The binder covers an exposed strand near the N-terminus of UPF0231 protein VSAL_I2591 from Aliivibrio salmonicida, along with the neighbouring C-terminal helix. This 71-residue minibinder pairs its first strand with the target's strand, while its own helix lies against the end of the target's helix. All structures and outcomes here are computed predictions, not experimental measurements.

Target sequence: MDYEFKKNTLDGTYHANFSMGHEAMGRWLVEDVAKDTELLAELYKQIAAVKNTQDEWKLSGKVMTLVLTDQEVIVQENALFENSEEEFEEDIHIYDDECISVCGLEDFETMLQSWEAFIRRF

Starting binder: MIDLNEAEILDVIDNLGGVTAMFVIFRAKDEKDENGNDIGVITYTLEATLDSGEEVVFRWVRVRLKHHHHQ

Structure prediction before any mutation:
Amino acid sequence: MDYEFKKNTLDGTYHANFSMGHEAMGRWLVEDVAKDTELLAELYKQIAAVKNTQDEWKLSGKVMTLVLTDQEVIVQENALFENSEEEFEEDIHIYDDECISVCGLEDFETMLQSWEAFIRRF
Amino acid sequence: MIDLNEAEILDVIDNLGGVTAMFVIFRAKDEKDENGNDIGVITYTLEATLDSGEEVVFRWVRVRLKHHHHQ
């Protein structure tokens, strides 16, 4: 998973671009995490809590839902959870790269640390 | 590429004159080293347009070892 964080220092806006298959992760990071340092602290706590367990932790955000497990992290659009049966002719698939992103737990933690460092320093 | 630390990036930001635009860009890319080990390549880029209209670009590159896959 490759990614880029960008700040316009004059207007204070942040943007993220993720490699193909991980666009949903980028949208989740900017829209639901943003600069919420309390959420970041909770995310690190829950990452540690699911390690070496069969537990699942779920967080529903503004636009995306996050699922943490020991093996993988899943980010999905909220529309897929709540009103997903509306459209079939456009790329409205549960497994569409634009609607879902999956990565390893370690890669997710490293990405969050990079985001936190970025927003804290700039 | 010259390897700048974060303090050097902040010093550049603080020592630029008046600016009309400034962007800070972080990039992480998965790569392989010469031995085939998984590494992360991290790039910080500072892009600024000065009040004079001059454009300035600074770039910092660092390698991050993958904790579970590297010695």

Each round edits the best design so far, and edits carry forward only where stated.

## Round 1: positions 13 and 26

How would p.Ile13Val + p.Phe26Leu change the binder's engagement with the target?

Prediction: It weakens engagement. In the binder's first strand, Leu26 still meets the target's aromatic Tyr3, Phe5 and Phe118 but no longer reaches Ser114. Position 13 makes no lasting contact with either side chain, though nearby binder Ile9 loses target Phe122. Neither edit can be blamed alone.

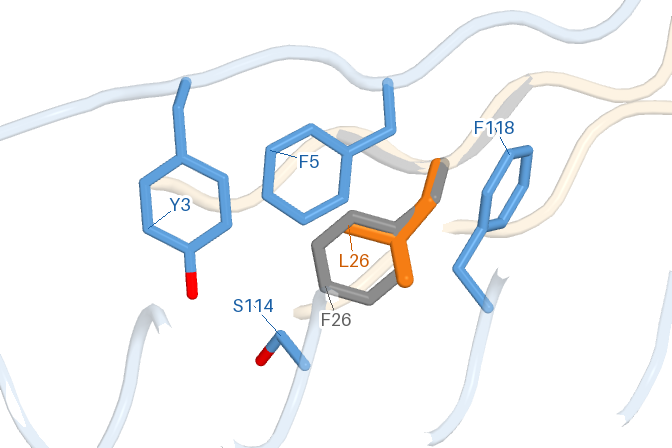
The edit p.Phe26Leu, with the old side chain gray, the new one orange, and target Tyr3, Phe5, Ser114 and Phe118 blue. These views use one predicted model apiece and draw its polar contacts as dashes; the discussion ignores those that don't recur across predictions.

## Round 2: positions 9, 21 and 26

Is binding preserved, improved or reduced following p.Ile9Phe + p.Ala21Ser + p.Phe26Leu?

Prediction: Improved, and all three edits carry forward. Binder Leu26 again gives up target Ser114, and Ser21, like alanine, only grazes target Leu10. In the binder's helix, Phe9 brings an aromatic ring against target Phe122. That pairing may explain the gain, but it is not tested alone.

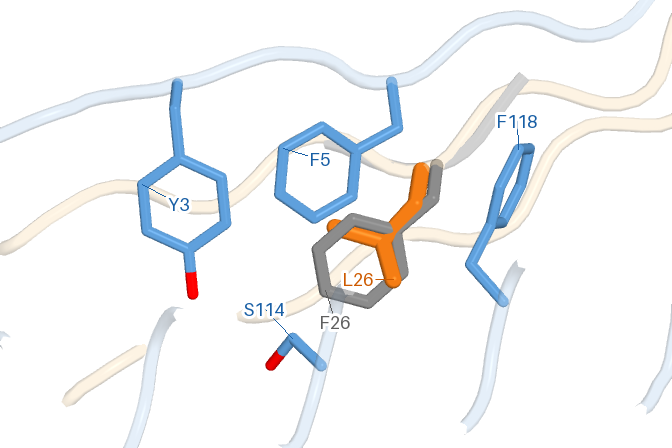
The edit p.Phe26Leu beside target Tyr3, Phe5, Ser114 and Phe118.

## Round 3: positions 23 and 24

Tighter or looser binding after p.Phe23Asp + p.Val24Ile?

Prediction: Looser. The smaller Asp23 keeps contact with target Lys6 but loses Asn8, while Ile24 retains valine's partners. Binder Met22 also loses packing and a backbone hydrogen bond with target Thr9, suggesting that the strand pairing frays.

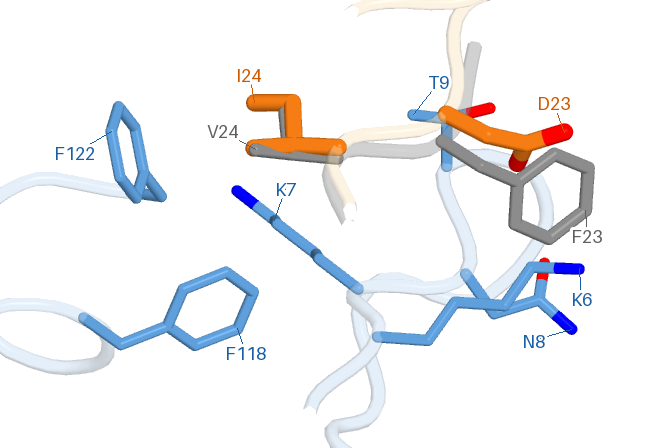
The edits p.Phe23Asp + p.Val24Ile near target Lys6 through Thr9, Phe118 and Phe122.

## Round 4: positions 23 and 24

Does p.Phe23Asn + p.Val24Leu reduce affinity for the target?

Prediction: Yes, greatly. Asn23 loses target Asn8. Leu24 still meets target Phe118 and Phe122, but binder Phe9 comes away from the latter. Leucine's shape may disturb this hydrophobic cluster, although either edit could contribute.

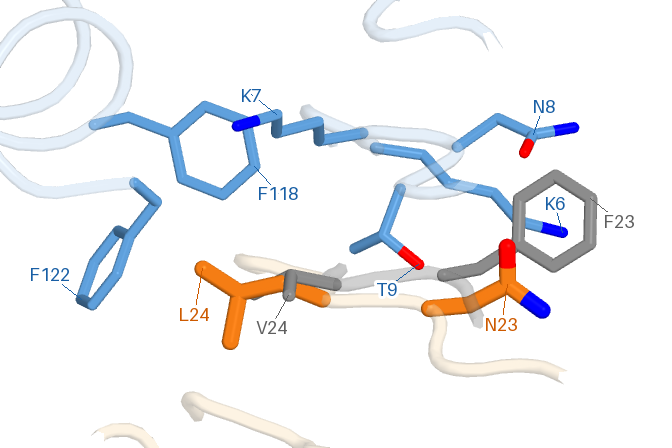
The edits p.Phe23Asn + p.Val24Leu near target Lys6 through Thr9, Phe118 and Phe122.

## Round 5: position 30

Does the p.Asp30Ile variant bind less well than the best design so far?

Prediction: Yes, less well. Isoleucine removes a negative charge near target Asp2 and Asp107, but also a hydrogen bond to the backbone of target Met1. That bond at the strand's end may be worth more than relief from repulsion.

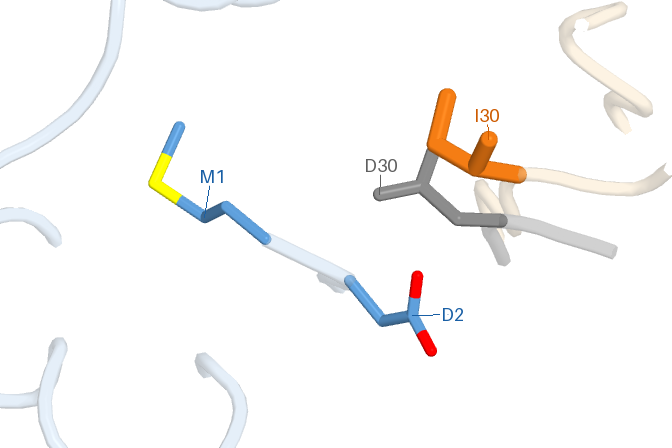
The edit p.Asp30Ile beside target Met1 and Asp2.

## Round 6: position 40

How would p.Gly40Leu change engagement with the target?

Prediction: It strengthens engagement, and the edit is kept. Glycine in the binder's second strand makes no lasting contact, whereas leucine brushes target Tyr3 and Thr110. So light a touch hardly explains the gain; replacing flexible glycine may also steady the strand.

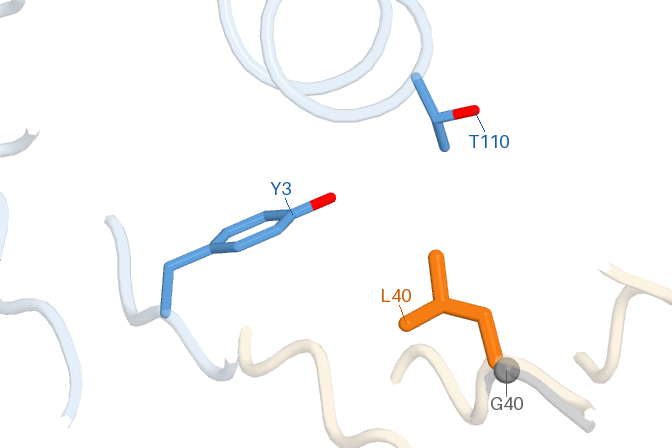
The edit p.Gly40Leu beside target Tyr3 and Thr110.

## Round 7: position 64

Is binding preserved, improved or reduced following p.Arg64Lys?

Prediction: Preserved, and Arg64 stays. Both positively charged side chains hydrogen-bond from the binder's third strand to target Gln113, so they appear interchangeable here.

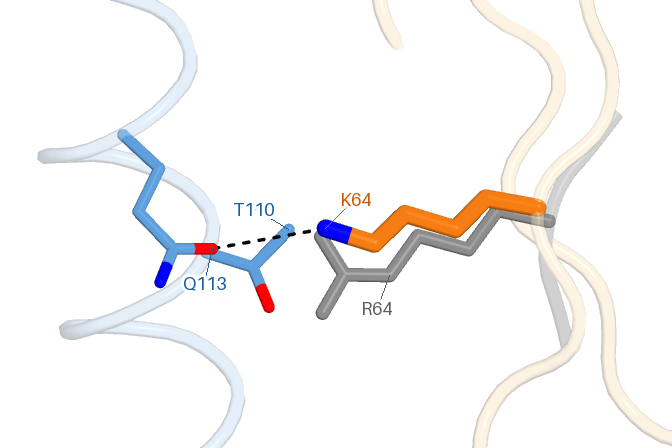
The edit p.Arg64Lys beside target Thr110 and Gln113.

## Round 8: positions 21 and 40

Tighter or looser binding after p.Ser21Val + p.Leu40Met?

Prediction: Looser. Val21 remains at the fringe of target Leu10, and Met40 rests more fully on target Tyr3 and Thr110 than leucine does. These contacts do not explain the decline.

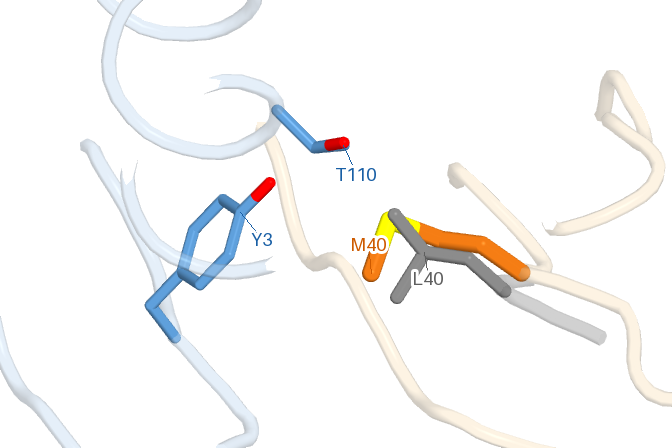
The edit p.Leu40Met beside target Tyr3 and Thr110.

## Round 9: positions 13 and 23

Does p.Ile13Val + p.Phe23Asp reduce affinity?

Prediction: No, it raises it slightly, and both edits carry forward. Val13 keeps the contact that isoleucine now has with target Phe122. Asp23 trades packing on target Asn8 for a salt bridge to Lys6. Unlike in round 3, this bridge forms and the strand pairing holds, which may account for the difference.

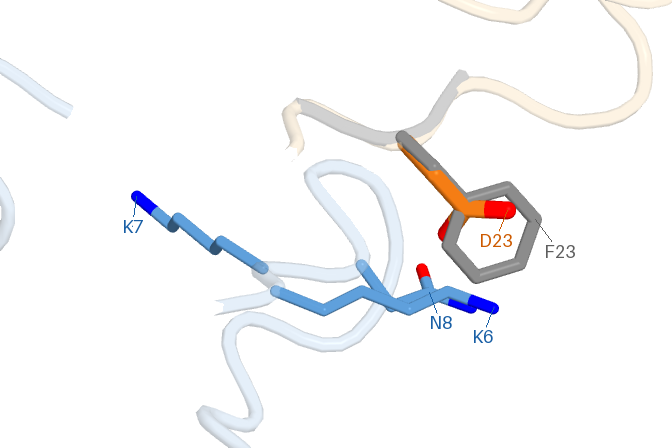
The edit p.Phe23Asp beside target Lys6, Lys7 and Asn8.

## Round 10: positions 9, 24 and 40

Does the p.Phe9Met + p.Val24Tyr + p.Leu40Trp variant bind less well than the best design so far?

Prediction: Yes, far less well. Met9 keeps target Phe122, Tyr24 adds packing against target Lys7 and Thr9, and Trp40 covers target Met1, Tyr3 and Thr110. However, binder Leu10 and Val13 lose target Phe122, suggesting that added bulk displaces the binder's helix.

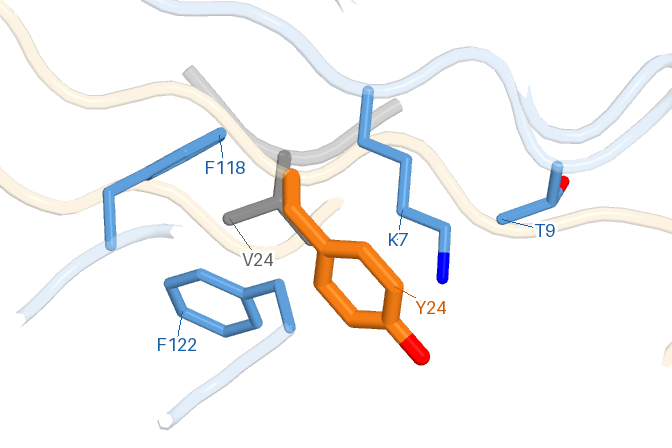
The edit p.Val24Tyr among target Lys7, Thr9, Phe118 and Phe122.

## Round 11: positions 13, 22 and 27

How would p.Val13Ile + p.Met22Tyr + p.Arg27Lys change engagement?

Prediction: It weakens engagement sharply. Ile13 still touches target Phe122 and Tyr22 still holds target Thr9, but Lys27 lacks arginine's salt bridge to target Glu4. Binder Phe9 and Leu10 also leave target Phe122. Both the lost charge pair and the lost packing may matter.

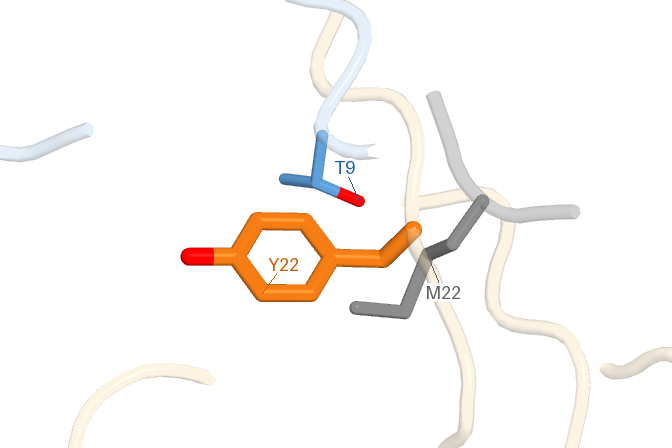
The edit p.Met22Tyr beside target Thr9.

## Round 12: positions 24 and 44

Is binding preserved, improved or reduced following p.Val24Tyr + p.Tyr44Met?

Prediction: Greatly reduced. Tyr24 gains target Thr9, and Met44, in the second strand, reaches target Phe118 as well as Phe122. Yet binder Phe9 and Leu10 lose target Phe122. As in round 10, tyrosine at 24 may crowd out the helix, though it never appears alone.

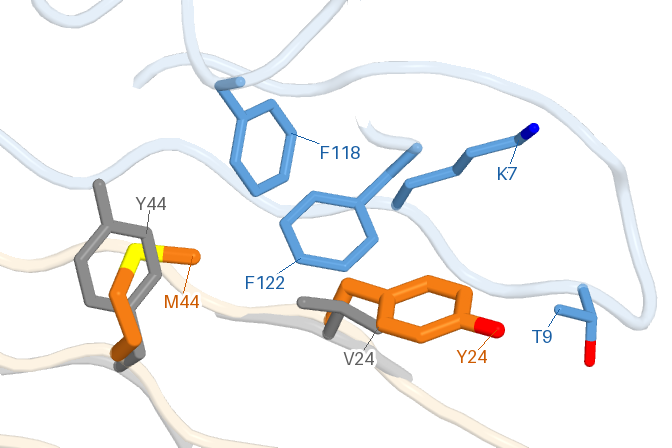
The edits p.Val24Tyr + p.Tyr44Met among target Lys7, Thr9, Phe118 and Phe122.

## Round 13: positions 23, 24 and 64

Tighter or looser binding after p.Asp23Phe + p.Val24Ile + p.Arg64Leu?

Prediction: Neither, really, and none is kept. Phe23 regains target Asn8 at the cost of the salt bridge to Lys6, perhaps a nearly even trade. Ile24 adds target Thr9, while position 64 only skims the target's helix either way.

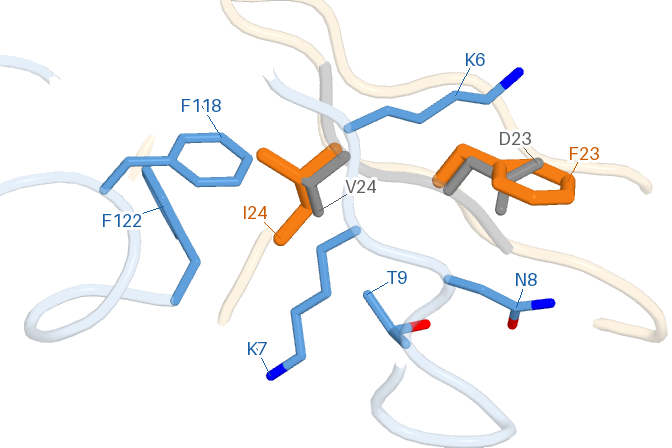
The edits p.Asp23Phe + p.Val24Ile near target Lys6 through Thr9, Phe118 and Phe122.

## Round 14: positions 23 and 28

Does p.Asp23Gln + p.Ala28Tyr reduce affinity?

Prediction: No, it stays about the same, and neither edit is kept. Neutral Gln23 cannot form the salt bridge to target Lys6, while Tyr28 extends beyond target Tyr3 to Phe5 and Ser114. Binder Phe9 loses target Phe122, so gains and losses may cancel.

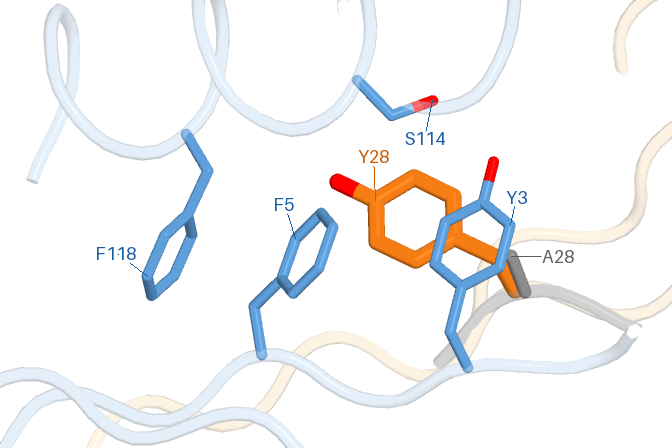
The edit p.Ala28Tyr beside target Tyr3, Phe5, Ser114 and Phe118.

## Round 15: position 10

Does the p.Leu10Gln variant bind less well than the best design so far?

Prediction: No, about as well, and leucine stays. Glutamine exchanges packing against target Arg121 and Phe122 for a hydrogen bond to the backbone of Arg121. This helix position seems to accept either kind of contact.

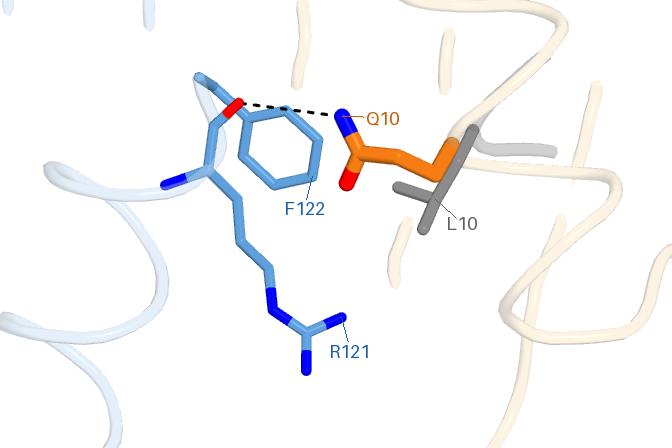
The edit p.Leu10Gln beside target Arg121 and Phe122.

## Round 16: positions 14, 27 and 67

How would p.Asp14Trp + p.Arg27Tyr + p.His67Arg change engagement?

Prediction: It weakens engagement. The aromatic replacements at 14 and 27 remove salt bridges to target Arg121 and Glu4, respectively, and Arg67 lacks the loop histidine's hydrogen bond to target Glu106. New salt bridges elsewhere apparently fail to compensate.

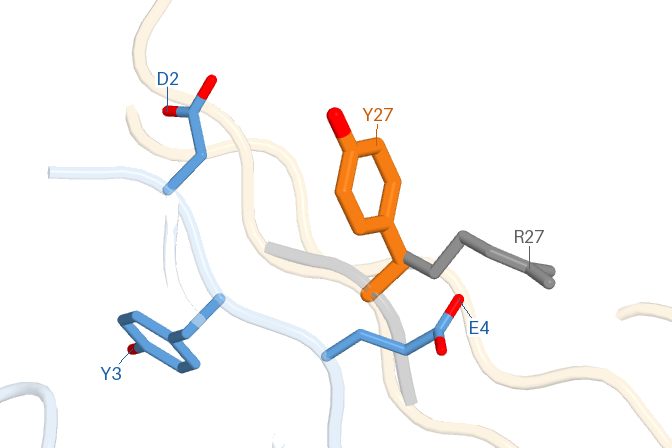
The edit p.Arg27Tyr beside target Asp2, Tyr3 and Glu4.

## Round 17: position 24

Is binding preserved, improved or reduced following p.Val24Ile?

Prediction: Preserved, and valine stays. Isoleucine keeps the backbone bond to target Lys7 and the packing against Phe118 and Phe122, and adds Thr9. It branches close to the backbone as valine does, which may be why it fits.

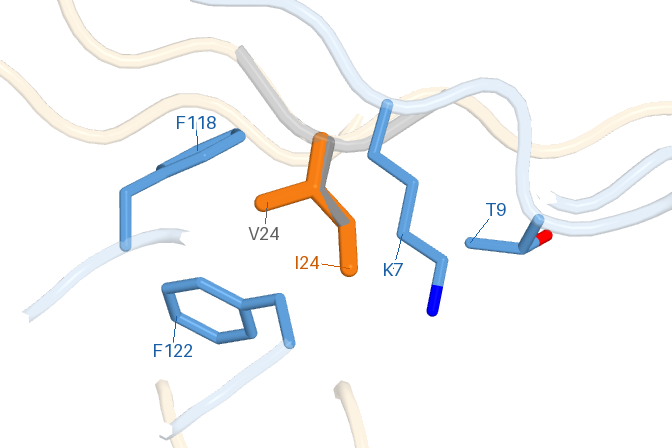
The edit p.Val24Ile among target Lys7, Thr9, Phe118 and Phe122.

## Round 18: position 10

Tighter or looser binding after p.Leu10Phe?

Prediction: Neither, really, so leucine remains. Phenylalanine also lies against target Arg121 and Phe122, and a backbone hydrogen bond to Arg121 appears. As in round 15, the salt bridge from binder Asp23 to target Lys6 disappears at no evident net cost.

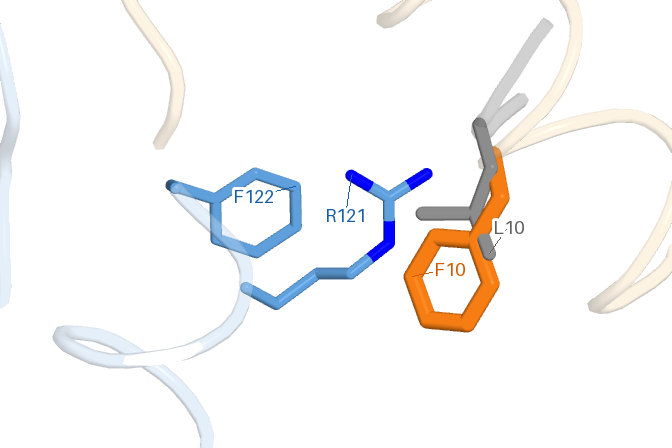
The edit p.Leu10Phe beside target Arg121 and Phe122.

## What the predictions favor

The best design overall carries p.Ile9Phe + p.Ile13Val + p.Ala21Ser + p.Phe23Asp + p.Phe26Leu + p.Gly40Leu. It is predicted to bind far better than the start, with a confidently modelled interface.

Final binder: MIDLNEAEFLDVVDNLGGVTSMDVILRAKDEKDENGNDILVITYTLEATLDSGEEVVFRWVRVRLKHHHHQ

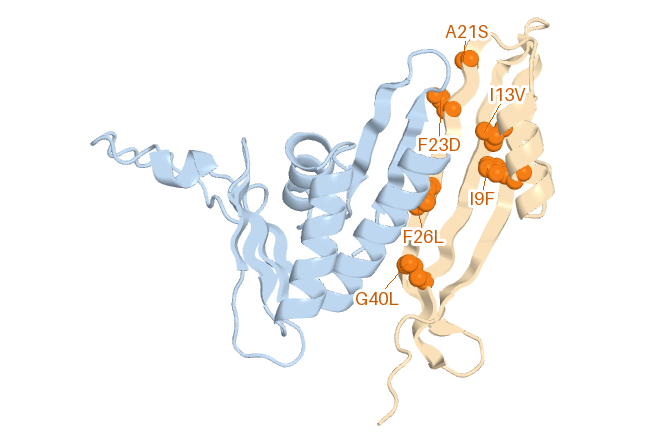
The final complex, with the target pale blue, the binder pale orange, and side chains that differ from the start as orange spheres.

The predictions favor a binder strand, positions 22 to 30, paired backbone to backbone with the target's N-terminal strand. Hydrophobic binder Val24 and Leu26 face the target's aromatic residues, while binder Phe9, Leu10, Val13 and Tyr44 gather around target Phe122. Leucine is preferred to glycine at binder position 40, the only improvement isolated to one edit.

Around this core, the favored binder keeps polar partners: Asp14 for target Arg121, Arg27 for target Glu4, Asp30 for the backbone of target Met1, and Lys66 and His67 for target Asp107 and Glu106. Binder positions 10 and 64 tolerate varied side chains, and the preference at 23 appears to depend on its surroundings.

The predictions argue against isoleucine at binder position 30. With less certainty, because the edits come in groups, they also disfavor leucine or tyrosine at 24, methionine or tryptophan at 40, and replacing Arg27. Every large predicted loss draws part of the binder's helix away from target Phe122, so extra bulk is best avoided wherever it costs that packing.